# Side-chain replacements in a minibinder against a STAS-like domain-containing protein

Target, a STAS-like domain-containing protein from Enterobacterales (possibly a single domain of it): MMTKAEGDIMKDVMIDVAKDFSDDPFGRYEDDGKFNAGAFRDNILIPELKKAIENGNTKITIDFSGVPVGLGSSFIEEVFGGLIRNGFNPKQISDIIIYKFPLPFYEIQAKKFMAIEWDKKKREG

Starting minibinder, 94 residues: SNTVTVVVDFNIVDDDDDEEREETEIVVNPNDPESLEEKAEELLARMRELAGEDNEEIFSAMTVADFRKLILGLVAQAGGSASVVTYDLLLVRR

The site comprises a target loop running from Pro68 into a helix bearing Ser73, Ser74 and Glu77, together with Leu103 and the helix from Pro104 to Arg123. In the starting design, binder helix 2 lies against target Phe105, Ile108, Gln109 and Lys112, while helix 3 reaches target Leu103, Pro68 and Gly70. Binder strand 3 runs from target Gly70 past Ser73 and Ser74 to Phe113, Ile116 and, through the terminal arginine, Asp119.

All structures and binding effects described here are computed, not measured. Each variant is built on the running best, initially the starting design, and compared with it.

## Asn55Tyr/Ile58Val

The binder with Asn55Tyr/Ile58Val is predicted to bind more strongly than the starting design. In helix 2, Tyr55 rests against target Lys112, to which the asparagine made a hydrogen bond. The smaller Val58 keeps target Phe105 and exchanges Gln109 for Ile108 and Lys112. Nonpolar contact with the lysine's long carbon chain may help, although neither replacement is tested alone. Both are carried forward.

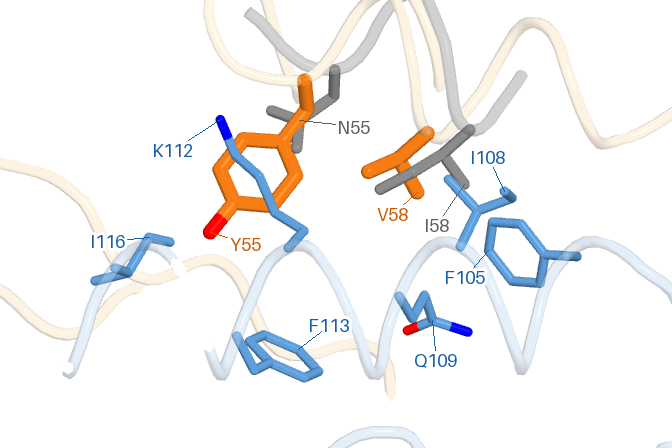
Ile58Val and Asn55Tyr, with old side chains in gray, new ones in orange, and target residues including Phe105, Ile108 and Lys112 in blue. The close-ups each come from a single predicted structure, whose polar contacts are dashed; only those that persist from model to model count as bonds in the text.

## Ser60Asp/Phe67Leu

The computed effect of Ser60Asp/Phe67Leu is favorable for binding. Neither position 60 in helix 2 nor position 67 in helix 3 touches the target consistently, before or after. Elsewhere, binder Tyr87 gains a hydrogen bond to the backbone of target Leu71, and binder Asp88 leaves target Gly72. The benefit may be indirect, as the replaced residues' contacts do not explain it. This variant becomes the running best.

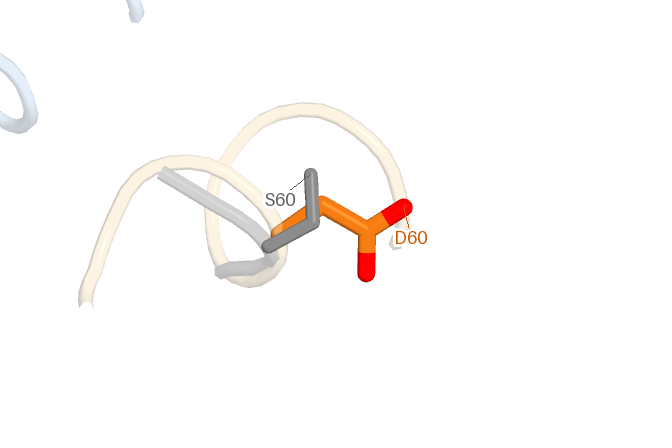
Ser60Asp, with no target residue near enough to be drawn.

## Leu70Phe/Val92Ile

Upon Leu70Phe/Val92Ile, the complex is predicted to form much less readily. Position 70 in helix 3 moves from target Val69 to Leu103, while Ile92 in strand 3 keeps the valine's partners, target Phe113 and Ile116. Binder Asp88 loses hydrogen bonds to the backbone of target Ser73 and Ser74, suggesting that the added bulk unsettles the strand. Neither replacement is kept.

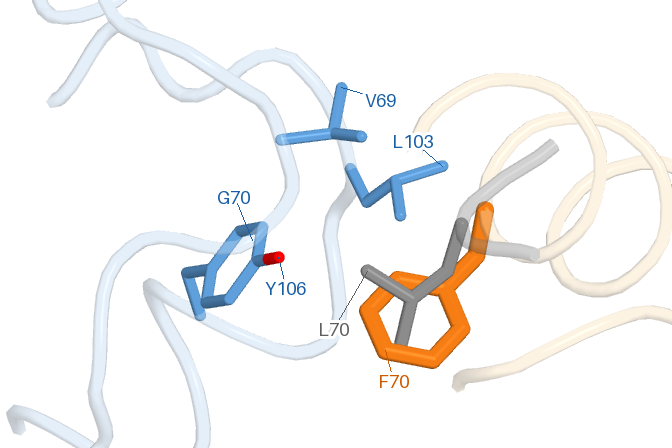
Leu70Phe beside target Val69, Gly70, Leu103 and Tyr106.

## Met62Ile/Gln77Ile

The binder with Met62Ile/Gln77Ile is expected to bind less avidly than the running best. Loop residue 62 still meets target Phe105, and residue 77 in helix 3 still meets target Pro68. Binder Val58 and Phe59, however, lose the Phe105 ring as binder Leu67 gains it. Branched isoleucines may fit less well here than the flexible side chains they replace. The running best is unchanged.

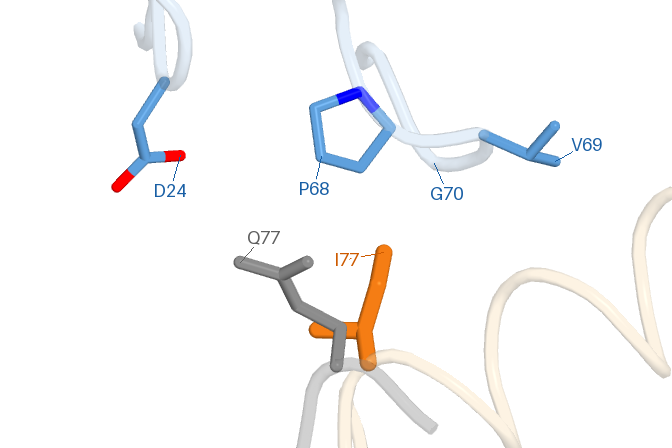
Gln77Ile near target Asp24, Pro68, Val69 and Gly70.

## Asp15Trp/Ala61Trp

As a result of Asp15Trp/Ala61Trp, much predicted affinity is lost. Loop residue 15 trades a salt bridge with target Arg123 for contact with Ile116 and Asp119. In helix 2, Trp61 spreads over target Phe105, Ile108 and Lys112, where alanine met only Ile108, and binder Asp54 and Tyr55 both lose that lysine. Crowding, the missing charge pair or both could be responsible. The variant is discarded.

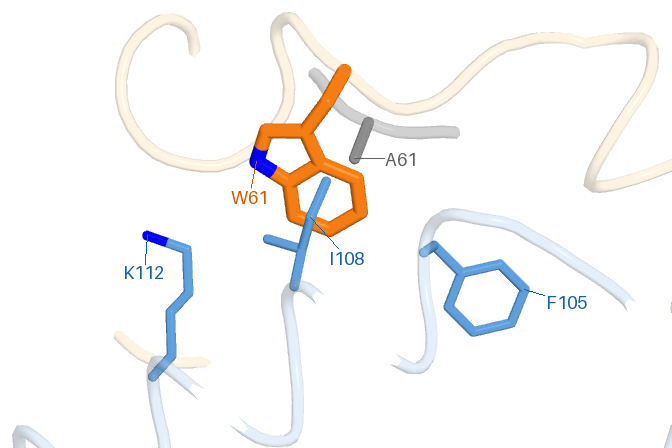
Ala61Trp with target Phe105, Ile108 and Lys112.

## Tyr55Leu/Glu57Trp

On evaluation, Tyr55Leu/Glu57Trp gives weaker predicted binding than the running best. Leu55 lacks the tyrosine's contact with target Lys112. Trp57 reaches that lysine, whereas the glutamate only grazed target Ile108. The new ring apparently cannot compensate for losses along helix 2, where binder Asp54 loses its backbone hydrogen bond to target Lys112 and binder Val58 parts from target Ile108 and Lys112. Both replacements are dropped.

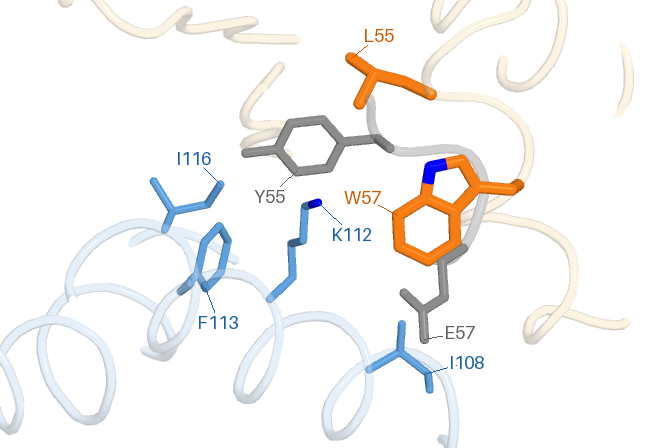
Tyr55Leu and Glu57Trp with target Ile108, Lys112, Phe113 and Ile116.

## Lys69Leu/Tyr87Leu

The modelled effect of Lys69Leu/Tyr87Leu is unfavorable for binding. Binder Lys69 in helix 3 only brushed the target, but Tyr87 in strand 3 lay against target Gly70 and hydrogen-bonded to the Leu71 backbone. Neither leucine holds a contact, and neighboring binder Asp88 loses its hydrogen bonds to target Ser73 and Ser74. A flat ring with a hydroxyl probably suits this glycine-rich loop better than leucine does. The running best stands.

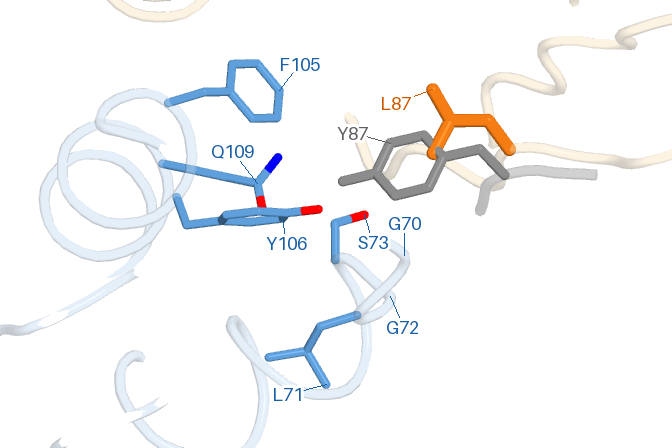
Tyr87Leu beside target Gly70 to Ser73, Phe105 and Tyr106.

## Val58Ser/Gln77Ser/Tyr87Phe/Asp88Asn

With Val58Ser/Gln77Ser/Tyr87Phe/Asp88Asn, the complex is computed to form far less readily. The binder cannot be placed reliably, so its new contacts are unknown. The serines shrink the side chains that met target Phe105, Ile108 and Lys112 from helix 2, and target Pro68 from helix 3. In strand 3, Phe87 lacks the tyrosine hydroxyl and Asn88 lacks the aspartate's charge. Any of these may contribute, and none is retained.

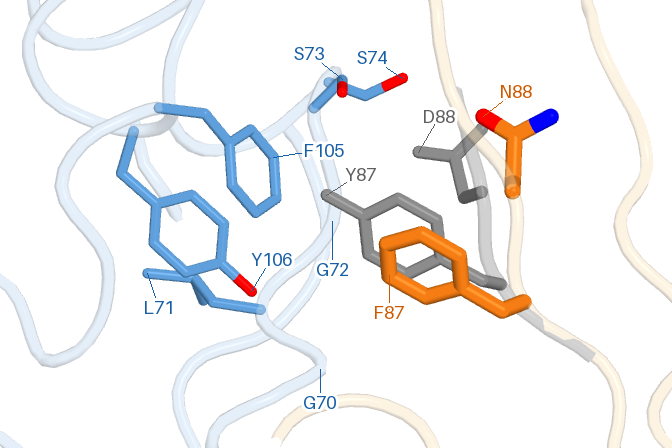
Tyr87Phe and Asp88Asn with target Gly70 to Ser74, Phe105 and Tyr106.

## Tyr87Leu/Val92Pro

The binder with Tyr87Leu/Val92Pro is predicted to bind far less avidly than the running best. Leu87 again gives up target Gly70 and Leu71, while Pro92 leaves target Phe113 and Ile116 and only skims Arg28 and Tyr29. The binder shifts, bringing its Tyr55 onto the vacated patch. Proline has no backbone amide hydrogen and suits strands poorly, which may explain a larger loss than with Lys69Leu/Tyr87Leu. The variant is set aside.

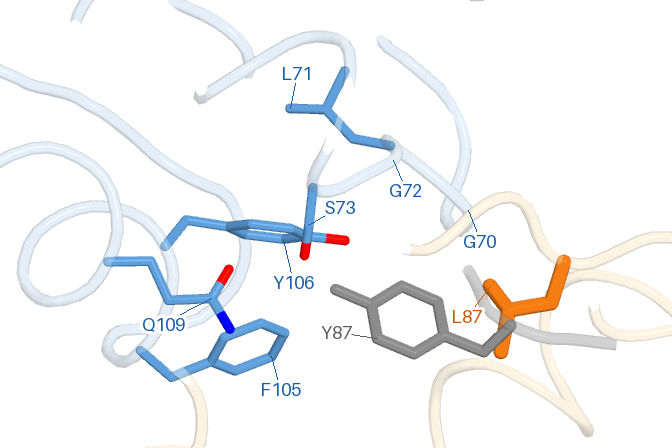
Tyr87Leu with target residues including Gly70, Leu71, Tyr106 and Gln109.

## Val58Ile/Met62Phe/Val64Ala/Tyr87Ala

As a result of Val58Ile/Met62Phe/Val64Ala/Tyr87Ala, computed affinity falls sharply. No dependable bound arrangement emerges. Binder positions 58 and 62, which both touched target Phe105, grow larger, while position 64 in helix 3, which had no lasting target contact, shrinks. Ala87 removes the ring that lay on target Gly70. Crowding and lost loop contact are plausible causes but cannot be separated. None of the replacements is kept.

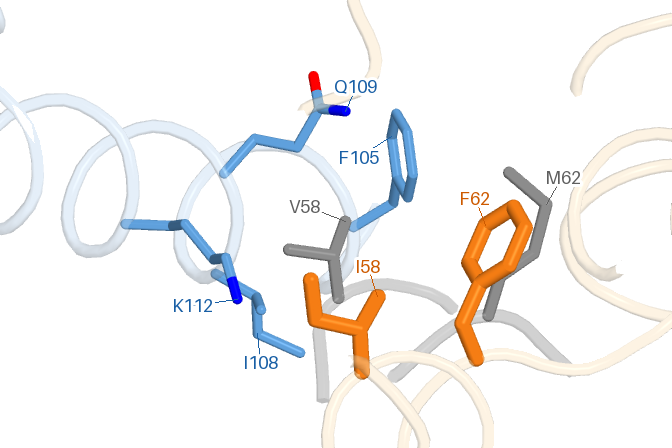
Val58Ile and Met62Phe with target Phe105, Ile108, Gln109 and Lys112.

## Phe59Pro/Met62Ser

The Phe59Pro/Met62Ser variant is predicted to bind much more weakly than the running best. Both original side chains lay against target Phe105, and neither successor stays in touch with the target. Binder Val58 also loses the ring, although binder Asp66 and Leu67 move onto it. The loss may reflect the removal of large nonpolar side chains, distortion of helix 2 by proline, or both. The running best remains.

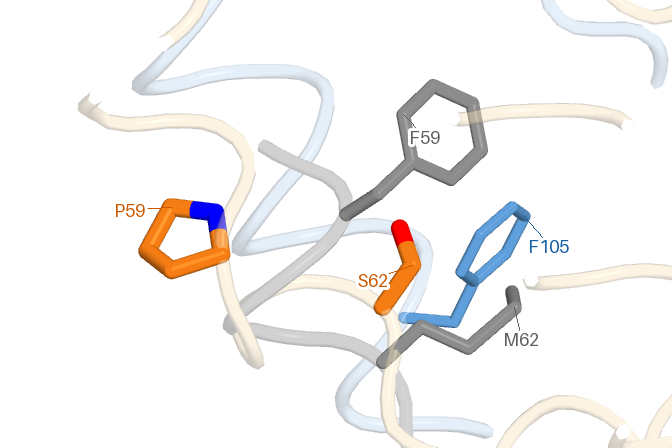
Met62Ser and Phe59Pro near target Phe105, with the old binder superimposed on the new pose.

## Ala61Phe/Tyr87Leu/Asp88Thr/Val92Tyr

The predicted effect of Ala61Phe/Tyr87Leu/Asp88Thr/Val92Tyr is strongly unfavorable for binding. The binder's position is too uncertain to assign new contacts. Large rings replace the small side chains that met target Ile108 (from position 61) and Phe113 and Ile116 (from position 92). The strand 3 side chains that hydrogen-bonded to target Leu71 and Ser74 also disappear. No single cause can be identified, and the variant is discarded.

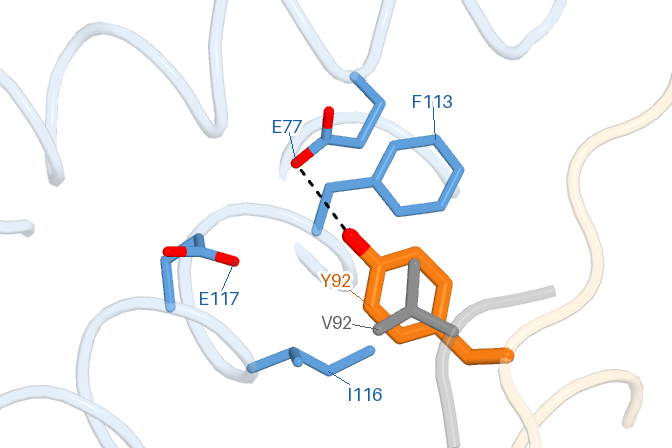
Val92Tyr with target Glu77, Phe113, Ile116 and Glu117.

## Val58Phe/Asp88Gln

Upon Val58Phe/Asp88Gln, the complex is expected to form much less readily. Phe58 keeps target Phe105 and Ile108 and swaps Lys112 for Gln109, while binder Phe59 loses the Phe105 ring. Gln88 merely brushes target Ser73, forfeiting the aspartate's hydrogen bonds to Ser73 and Ser74. A short carboxylate is well suited to backbone amides at the start of a helix, so the longer, neutral glutamine is a likely cause, though Phe58 may contribute. Neither is carried forward.

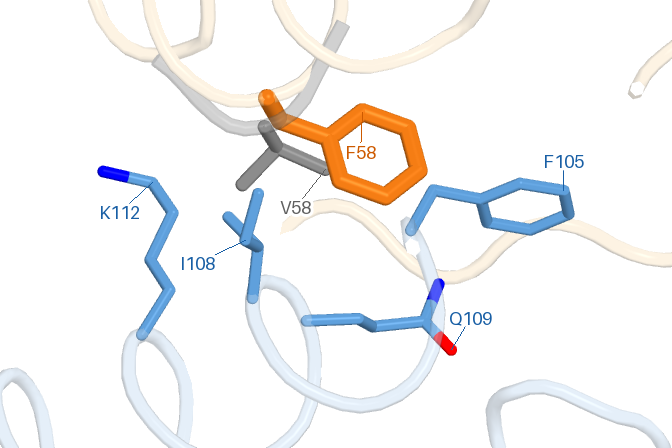
Val58Phe with target Phe105, Ile108, Gln109 and Lys112.

## Asp66Leu/Gly73Met

The binder with Asp66Leu/Gly73Met is modelled as binding less avidly than the running best. In helix 3, Leu66 adds target Pro104 to the existing Leu103 contact, and Met73 settles against target Val69, which glycine hardly reached. Meanwhile binder Leu70, Gln77 and Tyr87 lose target Val69, Pro68 and Gly70, respectively. The larger side chains appear to rearrange the fit along the loop without improving it. Both are dropped.

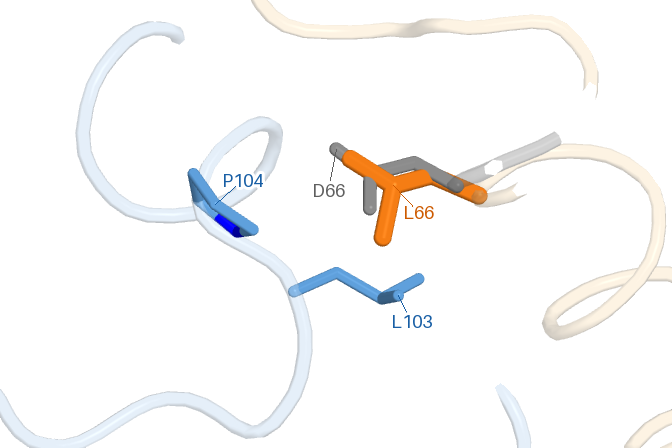
Asp66Leu beside target Leu103 and Pro104.

## Phe59Trp/Arg94Lys

As a result of Phe59Trp/Arg94Lys, predicted affinity declines. Trp59 in helix 2 retains target Phe105, but the terminal Lys94 does not reproduce the arginine's salt bridge with target Asp119. Arginine's longer reach and broader charged group may matter, although a cost from the larger ring is not excluded. The running best is unchanged.

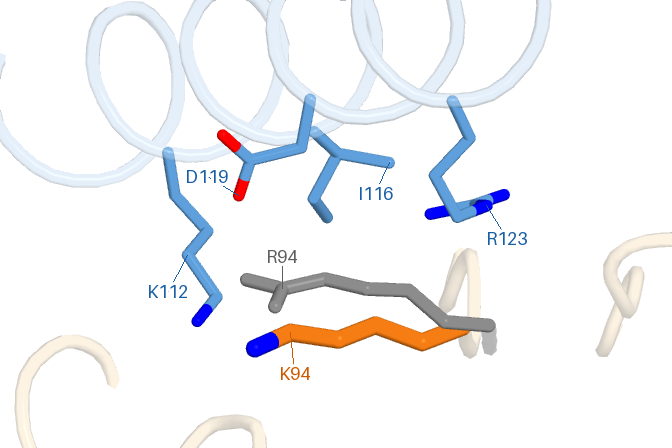
Arg94Lys with target Lys112, Ile116, Asp119 and Arg123.

## Tyr55Gln/Leu89Pro

On evaluation, Tyr55Gln/Leu89Pro gives much weaker computed binding than the running best. Gln55 loses the ring's contact with target Lys112. Binder Leu89 only skirted target Ser73, Phe105 and Gln109, and Pro89 skirts Ser73 alone. Binder Leu90 loses that serine while binder Leu91 gains a backbone hydrogen bond to it, suggesting that proline alters how strand 3 lies. Binder Val58 and Phe59 also leave target Phe105. The variant is not retained.

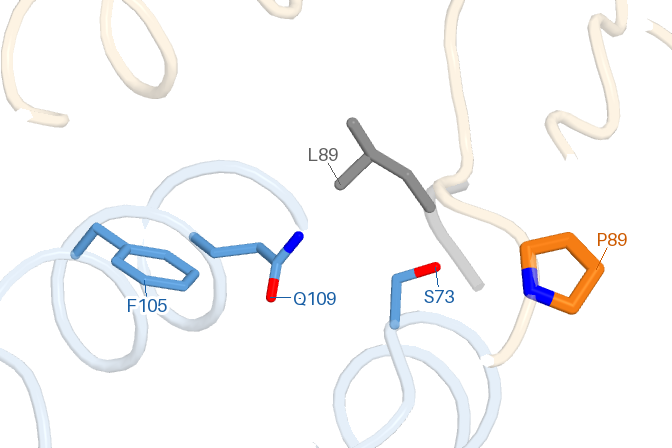
Leu89Pro with target Ser73, Phe105 and Gln109.

## Asn11Leu/Asp54Glu/Val64Ile/Ser81Gly

The computed effect of Asn11Leu/Asp54Glu/Val64Ile/Ser81Gly is favorable for binding. In helix 2, the longer Glu54 keeps the backbone hydrogen bond to target Lys112 and adds a salt bridge with it. Binder positions 11 (strand 1), 64 (helix 3) and 81 (a loop) have no persistent target contact before or after. Binder Tyr55 gains a hydrogen bond to target Gln109, and binder Ala61 and Leu67 take over from Val58 and Phe59 against target Phe105. The salt bridge is a plausible contributor but is not isolated. All four replacements are carried forward.

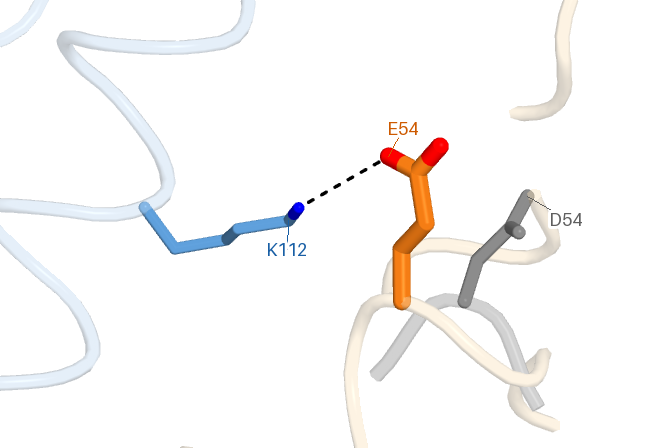
Asp54Glu beside target Lys112.

## The resulting design

The overall best design carries Asn11Leu/Asp54Glu/Asn55Tyr/Ile58Val/Ser60Asp/Val64Ile/Phe67Leu/Ser81Gly. It is predicted to bind far better than the starting design, and its interface is modelled with confidence.

Final sequence: SNTVTVVVDFLIVDDDDDEEREETEIVVNPNDPESLEEKAEELLARMRELAGEEYEEVFDAMTIADLRKLILGLVAQAGGGASVVTYDLLLVRR

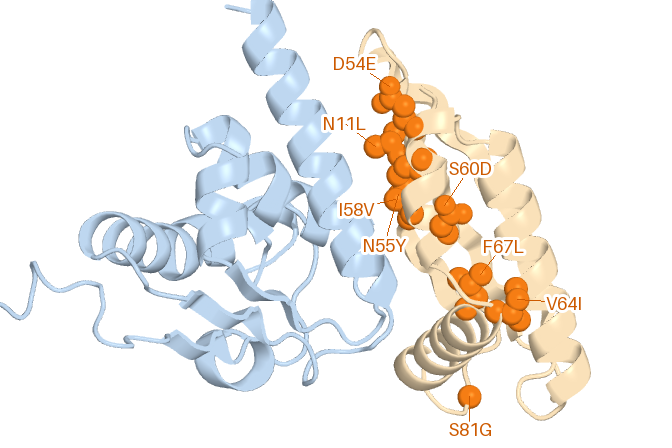
The whole final complex, with the target in pale blue, the binder in pale orange and side chains that differ from the start as orange spheres.

## What the target wants from a binder

Because the replacements come in groups, preferences at single positions are inferences. Along target Gly70 to Ser74, the predictions favor hydrogen-bonding side chains on the binder strand: tyrosine at 87 against the loop and aspartate at 88 beside the serines. Every variant replacing either fares worse. Further along, aliphatic binder Leu90 and Val92 cover target Phe113 and Ile116, binder Arg94 pairs with target Asp119, and binder Asp17 pairs with target Lys120 and Arg123.

Around target Lys112, the predictions favor a binder with glutamate at 54 and tyrosine at 55. Against target Phe105 and Ile108, they favor nonpolar binder side chains of modest size: valine at 58, alanine at 61, methionine at 62 and leucine at 67.

The disfavored variants include those with proline in binder helix 2 or strand 3, large rings at binder positions 58, 61, 70 or 92, or nonpolar side chains in place of hydrogen-bonding and charge-paired ones. Overall, the predictions favor preserving the polar contacts and close fit over adding hydrophobic bulk.